Q: The target is a MobQ family relaxase from Enterobacterales, and the binder is a 72-residue miniprotein.
Target sequence: MAIFHQNFKILTRTTKDGKSKSSLYLAAYNNRERLTDELTGQTFDYTKKDDLYTNGIILPDGAPEHFRDRSTLWNSAERAESRKDSQLCRSFIVALPRELNGEQNEELLQQYIKKNFVKKGMCADYAIHGINSKNPHAHVMLTMREVNQHGFCAKKNRDWNKKQNMDIWRRSWAVS
Starting binder sequence: MKFRFVLFYKDGSYAVFIEEAEDEDHDEVFSRVLDQLRSIPGFDENKAQLVLVEDFDDSEDISSFSDFLASQ

The two are predicted to dock like this:
């Protein structure tokens, strides 16, 4: 039996070539929205893409309700990260079963995200693309810090970077 | 840009491979890779799950997608 030890990719603010990255770019891209990074003033606009079926933000218990606003959530995450090499978010893309409809796929995805990430204290931002295409898939972004009623906590939870998450995800995703 | 993929099989095994793309965004490269997997004789998409895990700058220890396809 093979054991998977891959971690999700962690988006960092500064690349090796010196370019700045932003979780607002990825959130705008995934959700087909226009979002502005308030630290830099950069605006990212993907509203003209026409493949978004549905999206959502799932918050852990105790999170501030205003984190349900996507610009607020990711700008707050950006503000919580002071270093140029800060880890901004986790992200991945997963293929969705073509035999399930949009409602079934969203339910499957939400249950997976809640069980594996939100229950641990992550905020999640997901988007489902191309549900009626030959390649339905989901984008998922996860926050790096625990939250409370005042926002993101000062300390990151190092247990969240363990490679075992993909093994757990594989088992809970195998509905058929 | 380099895109890291994991292909999970229902039996618990998996493959990891890298695909480079210059003029494709994440959605485009994901769809192209999935289409090419479906072209493999005997590939059953109901017994496998493709995940894109994000790009990496240093991936030289991992097989390319073309090498993976050739091994099938």
């Amino acid at each position: 039996m093979a054991i998977f030890h891959q971690n999700f990719k962690i988006l960092t603010r500064t690349t090796k070539d010196g370019k700045s990255k932003s979780s607002l770019y990825l959130a705008a891209y995934n959700n087909r929205e226009r979002l502005t990074d308030e630290l830099t003033g950069q605006t990212f606009d993907y509203t003209k893409k026409d493949d978004l079926y549905t999206n959502g933000i799932i918050l852990p218990d105790g999170a501030p309700e205003h984190f349900r606003d996507r610009s607020t959530l990711w700008n707050s995450a950006e503000r919580a990260e002071s270093r140029k090499d800060s880890q901004l978010c986790r992200s991945f893309i997963v293929a969705l079963p073509r035999e399930l409809n949009g409602e079934q796929n969203e339910e499957l995805l939400q249950q997976y995200i809640k069980k594996n990430f939100v229950k641990k204290g992550m905020c999640a931002d997901y988007a489902i693309h191309g549900i009626n295409s030959k390649n339905p898939h989901a984008h998922v972004m996860l926050t790096m810090r625990e939250v409370n009623q005042h926002g993101f906590c000062a300390k990151k939870n190092r247990d969240w970077n363990k490679k075992q998450n993909m093994d757990i995800w594989r088992r809970s995703w195998a509905v058929s | 840009m380099k895109f890291r993929f994991v292909l999970f099989y229902k039996d618990g095994s998996y493959a990891v491979f890298i695909e480079e793309a210059e003029d494709e965004d994440h959605d485009e490269v994901f769809s192209r890779v999935l289409d090419q997997l479906r072209s493999i004789p005997g590939f059953d998409e109901n017994k496998a799950q493709l995940v894109l895990v994000e790009d990496f700058d240093d991936s030289e220890d991992i097989s390319s997608f073309s090498d993976f396809l050739a091994s099938q």
Everything said here about structure and binding comes from model predictions and is not experimental evidence. The first trial makes a double substitution, Tyr14Phe/Asp35Ser, with Tyr14 on the binder's second strand and Asp35 on its first helix. How does it compare with the starting design?

A: It ranks worse, so the starting design remains the current lead. Tyr14 packs on the target's Ile3 and Phe4 and hydrogen-bonds to the backbone of Ile3. Phe14 keeps only the packing on Phe4, having no hydroxyl to bond with. Asp35 forms a salt bridge with the target's Lys134 and a hydrogen bond to Asn135; Ser35 keeps the hydrogen bond but has no charge to offer the lysine. Both changes remove polar contacts, which probably explains the drop, though the trial can't divide the blame.

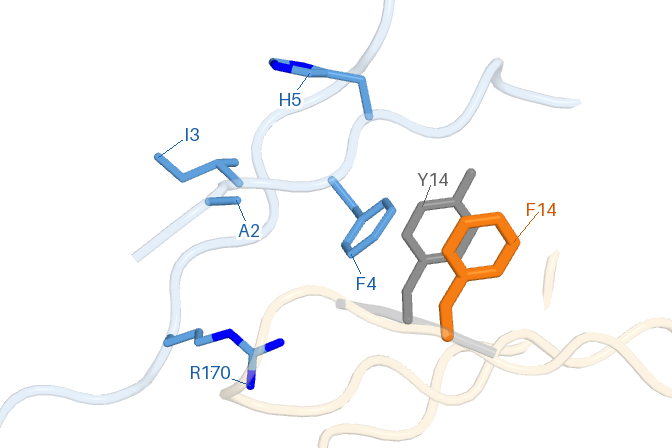
Tyr14Phe, with the old side chain in gray, the new one in orange and the target's residues, including Ile3 and Phe4, in blue. Dashes in these pictures mark polar contacts in a single prediction; the description keeps to bonds found in a majority of the models.

Q: The next trial is Asp25Tyr/Asp58Phe. Both residues are in loops, one just before the first helix and the other near the end of the chain. What happens?

A: The pair is predicted to be strongly deleterious, and neither substitution is kept. In the current lead, Asp25 hydrogen-bonds to the target's Tyr29, packs against it and forms a salt bridge with Lys49. Asp58 has no steady contact with the target. The model can't place this variant reliably, so any new contacts are unknown. A likely factor is that tyrosine lacks the negative charge that pairs with Lys49, but a part played by Phe58 can't be excluded.

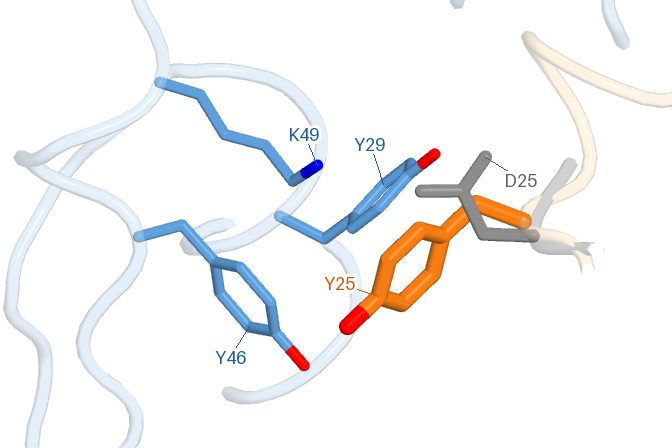
Asp25Tyr, with the variant laid onto the earlier design's pose, near the target's Tyr29, Tyr46 and Lys49.

Q: Now Asp27Asn/Glu45Arg. Asp27 is on the first helix and Glu45 in a loop. Does the current lead change?

A: No, this variant ranks far worse. Asp27 is among the busiest residues in the interface: it hydrogen-bonds to the target's Tyr29, His129, His137 and His139, and forms a salt bridge with Arg32, despite having the like-charged Asp51 nearby. Glu45 forms a salt bridge with the target's Arg98. Asparagine is close to aspartate in size but neutral, and arginine at 45 would bring positive charge towards positive charge. Losing two charge pairings at once is a plausible cause, but the pose is too uncertain to show which matters more.

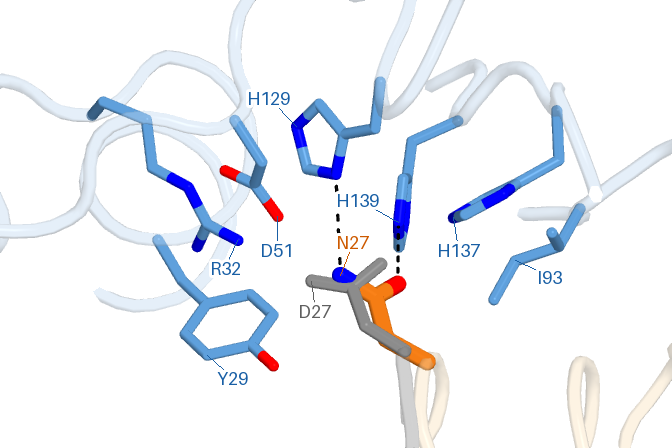
Asp27Asn, near the target's Tyr29, Arg32, Asp51 and the histidines 129, 137 and 139.

Q: Next is Phe8Gln/Phe30Tyr, which alters one aromatic residue on the first strand and another on the first helix. How does it rank?

A: Far worse, and the current lead stands. Phe8 packs on the target's Phe4, Met166 and Arg170, while Phe30 packs on Ile93, Val94, Ala95 and His137. No dependable pose comes out for the variant. Both substitutions add polarity where the lead has purely hydrophobic side chains, which may be what the site resists. Whether one or both are responsible is open.

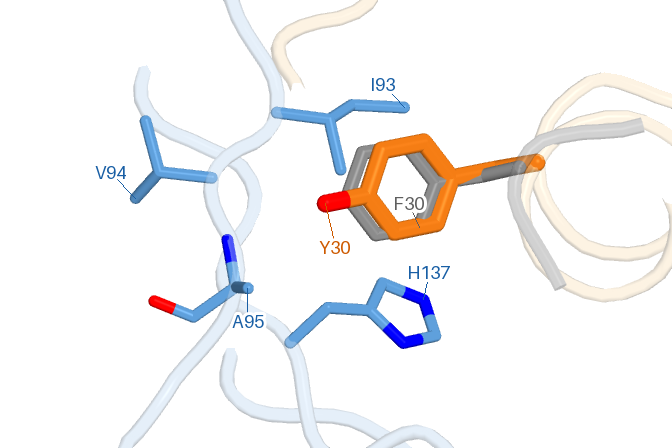
Phe30Tyr, near the target's Ile93, Val94, Ala95 and His137.

Q: What about Val6Ile/Phe56Leu, on the first strand and in the loop after the third strand?

A: The predicted effect is close to neutral: the variant ranks about level with the current lead and does not replace it. Val6 packs on the target's Phe4, a contact that Ile6 doesn't hold steadily. Phe56 packs on Lys9, and Leu56 does the same. Both substitutions swap one hydrophobic residue for another, which fits the small overall effect.

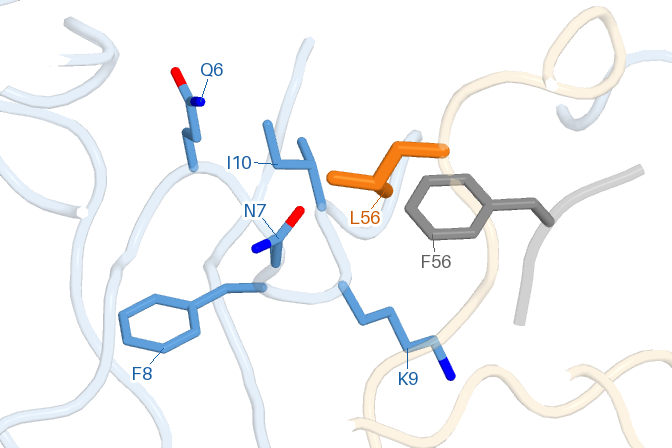
Phe56Leu, with the old binder laid onto the new pose, near the target's Asn7, Phe8 and Lys9.

Q: The following trial returns to position 25 with Arg4Tyr/Asp25Ile. Arg4 is on the first strand. Is this a better predicted binder?

A: It is a far poorer one, and nothing carries forward. Arg4 makes only marginal contact with the target's Gln6, whereas Asp25 holds Tyr29 and Lys49. Isoleucine can neither hydrogen-bond through its side chain nor pair with a lysine's charge. That probably counts against it, as it would against the tyrosine tried here earlier, though each arrived with a partner and neither has a trustworthy pose.

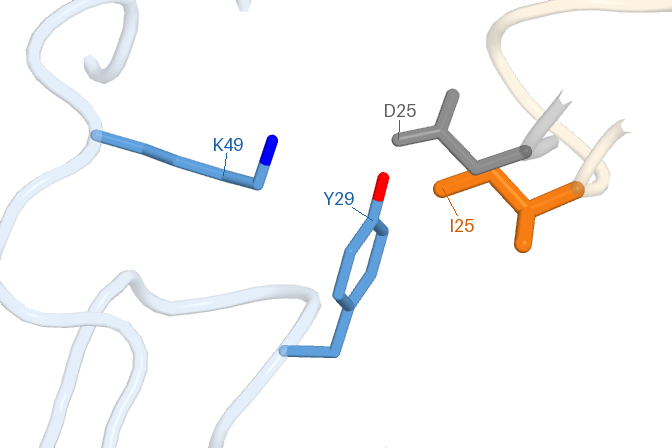
Asp25Ile, near the target's Tyr29 and Lys49.

Q: Now two neighbours on the third strand change: Leu52Phe/Val53Leu. Both new side chains are larger. Does that help?

A: The predicted effect is negative; the variant ranks worse. Locally, little seems wrong. Phe52 keeps the packing on the target's Ile93 and the backbone-to-backbone hydrogen bond with it, and Leu53 touches Phe4 and Gln6 as well as the Phe8 that Val53 already met. The losses are on the helix, where His26 no longer packs on Ile93 and the backbone of Ser31 gives up its hydrogen bond to Asn135. Perhaps the added bulk on the strand disturbs how the helix sits.

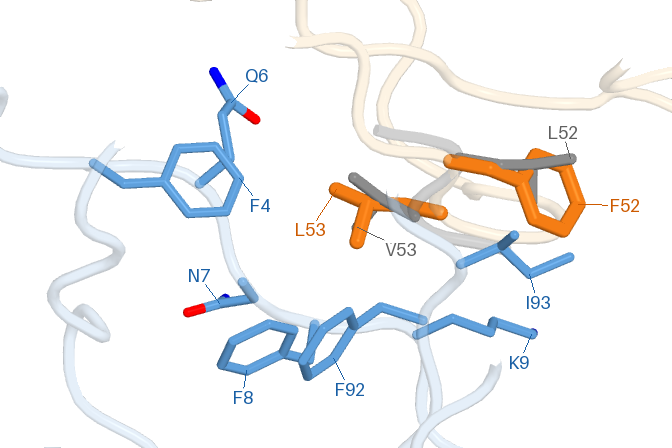
Leu52Phe and Val53Leu, near the target's Phe4, Phe8 and Ile93.

Q: Asp25Ala/Gln49Lys is next, with Gln49 on the third strand. What is the verdict?

A: It ranks far worse than the current lead, which is unchanged. Alanine at 25 has neither the charge for Lys49 nor a polar group for Tyr29. Gln49 packs on the target's Val94, Ala95, Trp169 and Trp173, and its side chain hydrogen-bonds to the backbone of Ala95. A lysine there would put a charge among mostly hydrophobic neighbours. Either change could hurt, and without a reliable pose they can't be told apart.

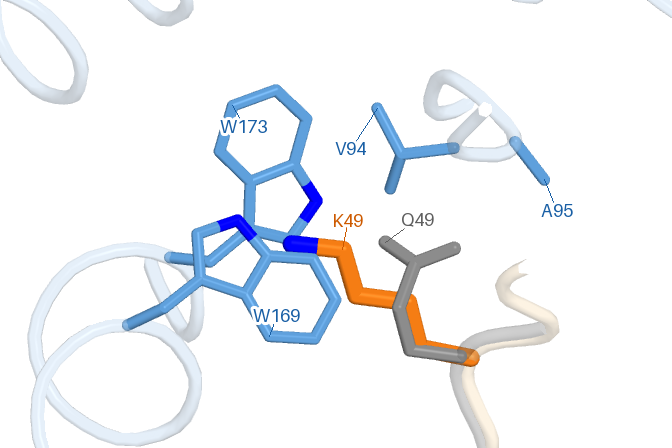
Gln49Lys, with the variant laid onto the earlier design's pose, near the target's Val94, Ala95, Trp169 and Trp173.

Q: Phe30Tyr comes up again, this time as Phe30Tyr/Phe56Val. How does it do with the new partner?

A: This pair, too, is predicted to be strongly deleterious. Phe30 again loses its place against Ile93, Val94, Ala95 and His137 in any pose that can be trusted. Phe56, which packs on the target's Lys9, accepts leucine at little cost, so suspicion leans towards Phe30Tyr, perhaps because its hydroxyl suits that hydrophobic patch badly. Valine at 56 is never tested alone, so this remains an inference.

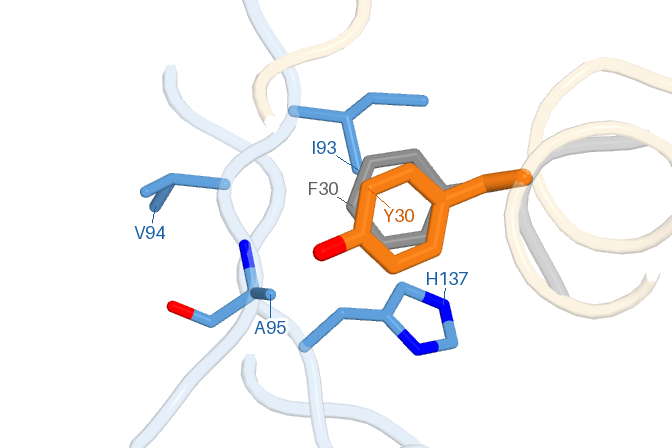
Phe30Tyr, with the variant laid onto the earlier design's pose, near the target's Ile93, Val94, Ala95 and His137.

Q: Then His26Tyr/Gln49Val, one change on the first helix and one on the third strand?

A: This ranks better, and both substitutions enter the current lead. His26 packs on the target's Tyr29 and Ile93; Tyr26 keeps both contacts and adds Leu26. Val49 gives up glutamine's hydrogen bond to the backbone of Ala95 and its earlier packing, and now rests on Ile168 and Arg170. The larger aromatic ring at 26 plausibly helps. The contacts at 49 are exchanged more than gained, so valine's share is unclear.

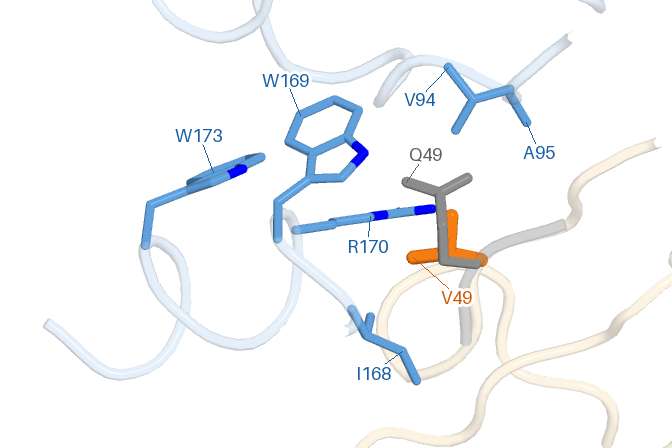
Gln49Val, near the target's Val94, Ala95, Ile168, Trp169 and Trp173.

Q: Met1Ser/Asp57Asn changes the first residue and a loop residue near the end of the chain. What does it do to the new lead?

A: It is predicted to be beneficial, and both substitutions are carried forward. Neither position has a steady contact with the target before or after. The only recorded difference is a loss, a hydrogen bond between the binder's Arg4 and the target's Gln6. The contacts therefore don't explain the gain.

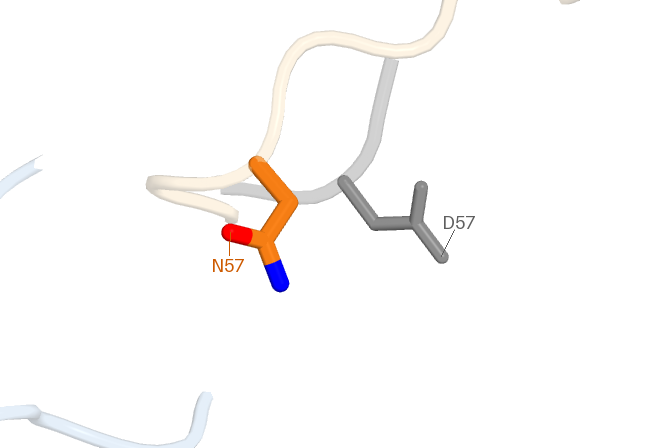
Asp57Asn, with the old binder laid onto the new pose; no target residue is close enough to be drawn.

Q: Two recently changed positions change again in Tyr26Glu/Val49Thr. Better or worse?

A: Worse, so Tyr26 and Val49 stay. Glu26 gains a salt bridge with the target's Lys9 and still packs on Ile93, but it loses Leu26 and Tyr29. Thr49 packs only on Trp173, where Val49 in the current lead packs on both Trp169 and Trp173. The binder's Val53 also loses its contact with Phe8. The new charge pairing apparently doesn't make up for the lost hydrophobic packing.

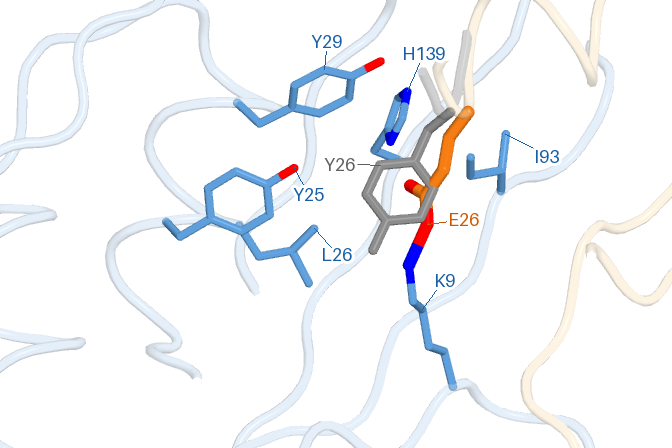
Tyr26Glu, near the target's Lys9, Leu26, Tyr29 and Ile93.

Q: Arg4Tyr returns in Arg4Tyr/Arg38Lys, with Arg38 on the first helix. What is the result this time?

A: The variant ranks better and becomes the current lead, with both substitutions kept. Tyr4 has no steady contact with the target. Arg38 hydrogen-bonds to Asn135 and to the backbone of Lys134, but it also packs on the like-charged Arg98. Lys38 keeps both hydrogen bonds and drops that packing, though its charge is still near Arg98. Ser31 gains a side-chain hydrogen bond to Asn135. Less crowding between like charges may help, but Tyr4's contribution is unresolved.

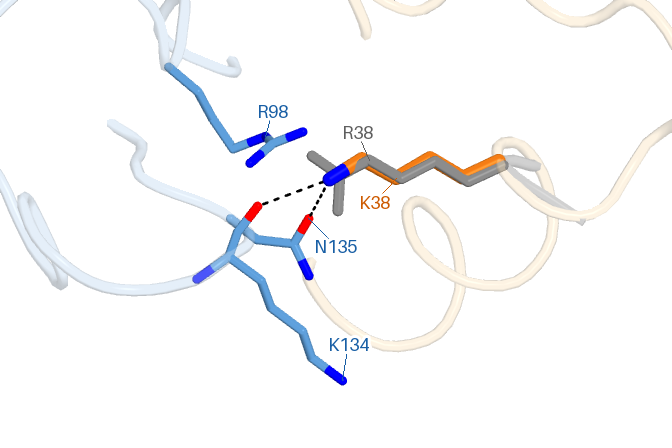
Arg38Lys, near the target's Arg98, Lys134 and Asn135.

Q: Tyr26Ala/Asp35Tyr is next, both on the first helix. How does it fare?

A: It is a far poorer predicted binder, and the lead holds. Ala26 only grazes Tyr29 and Ile93, being too small to fill tyrosine's place. Tyr35 has just a slight contact with Asn135 and loses the salt bridge with Lys134. Ser31's side-chain hydrogen bond to Asn135 goes too. Both substitutions cost contacts, so the damage is probably shared, in unknown proportions.

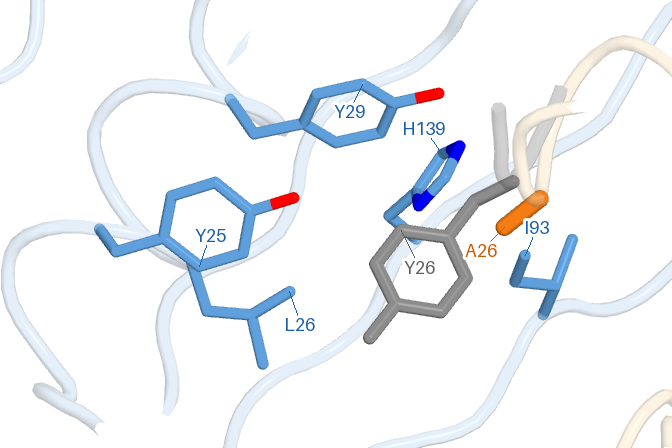
Tyr26Ala, near the target's Leu26, Tyr29 and Ile93.

Q: And Lys10Trp/Leu50Met, in a loop and on the third strand?

A: This ranks far worse, and neither substitution is adopted. Lys10 packs on the target's Trp169, and Leu50 pairs with Ala95 through backbone hydrogen bonds. Methionine could in principle keep that backbone pairing, and tryptophan could stack on another aromatic ring, so the old contacts give no clear reason for the fall. The pose is too uncertain to supply one.

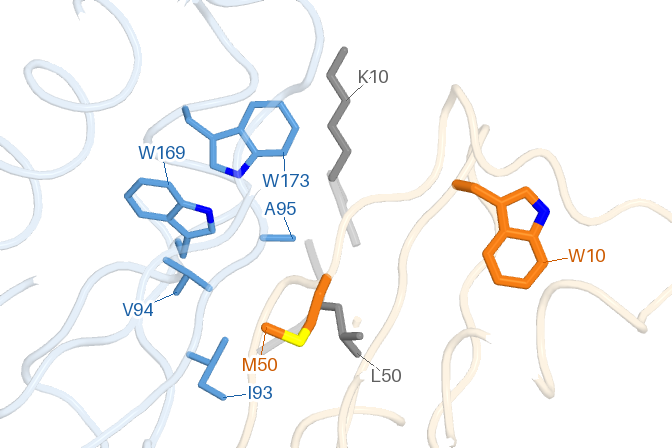
Lys10Trp and Leu50Met, near the target's Ile93, Val94, Ala95, Trp169 and Trp173.

Q: Which design is best overall, then?

A: The lead from the Arg4Tyr/Arg38Lys trial. It carries Met1Ser, Arg4Tyr, His26Tyr, Arg38Lys, Gln49Val and Asp57Asn, and it ranks far better than the starting design.
Final binder sequence: SKFYFVLFYKDGSYAVFIEEAEDEDYDEVFSRVLDQLKSIPGFDENKAVLVLVEDFNDSEDISSFSDFLASQ

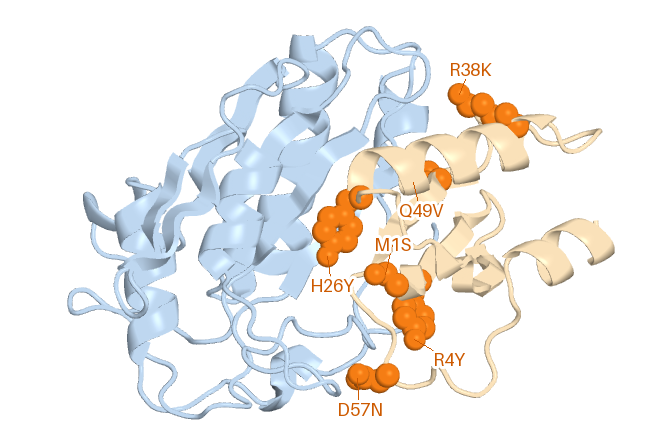
The whole final complex, with the target in pale blue, the binder in pale orange and the side chains that differ from the start as orange spheres.

Q: What does this target want from a binder?

A: The predictions favor acids facing its basic residues. Asp25 meets Tyr29 and Lys49, and tyrosine, isoleucine and alanine there all appear in far worse variants, though always with a partner. Asp27 serves Arg32, Tyr29 and three histidines; Asp35 serves Lys134; Glu45 serves Arg98. Keep these acidic, with the caution that none is tested alone.

They also favor hydrophobic side chains against the target's strand at 93 to 95 and the residues around it. Phe30 looks best left as phenylalanine, since tyrosine fails with two different partners. Phe8 probably should stay hydrophobic as well. Position 26 suits a large aromatic: tyrosine is in the best design, while glutamate and alanine accompany losses. At 49, valine is favored over threonine or lysine, again with partners involved.

On the third strand, Leu50 and Leu52 pair with the target through their backbones, and the bulkier pair at 52 and 53 is not favored. Position 38 does well with lysine, which keeps its hydrogen bonds without packing on Arg98. Positions 6 and 56 tolerate isoleucine and leucine together. Positions 1, 4 and 57, which lack steady contacts in the best design, can still change in variants that rank better, for reasons the contacts don't reveal.

What to avoid, on these predictions, is removing an acid that faces a basic residue, adding polar groups to the hydrophobic patch, or shrinking the aromatic at 26.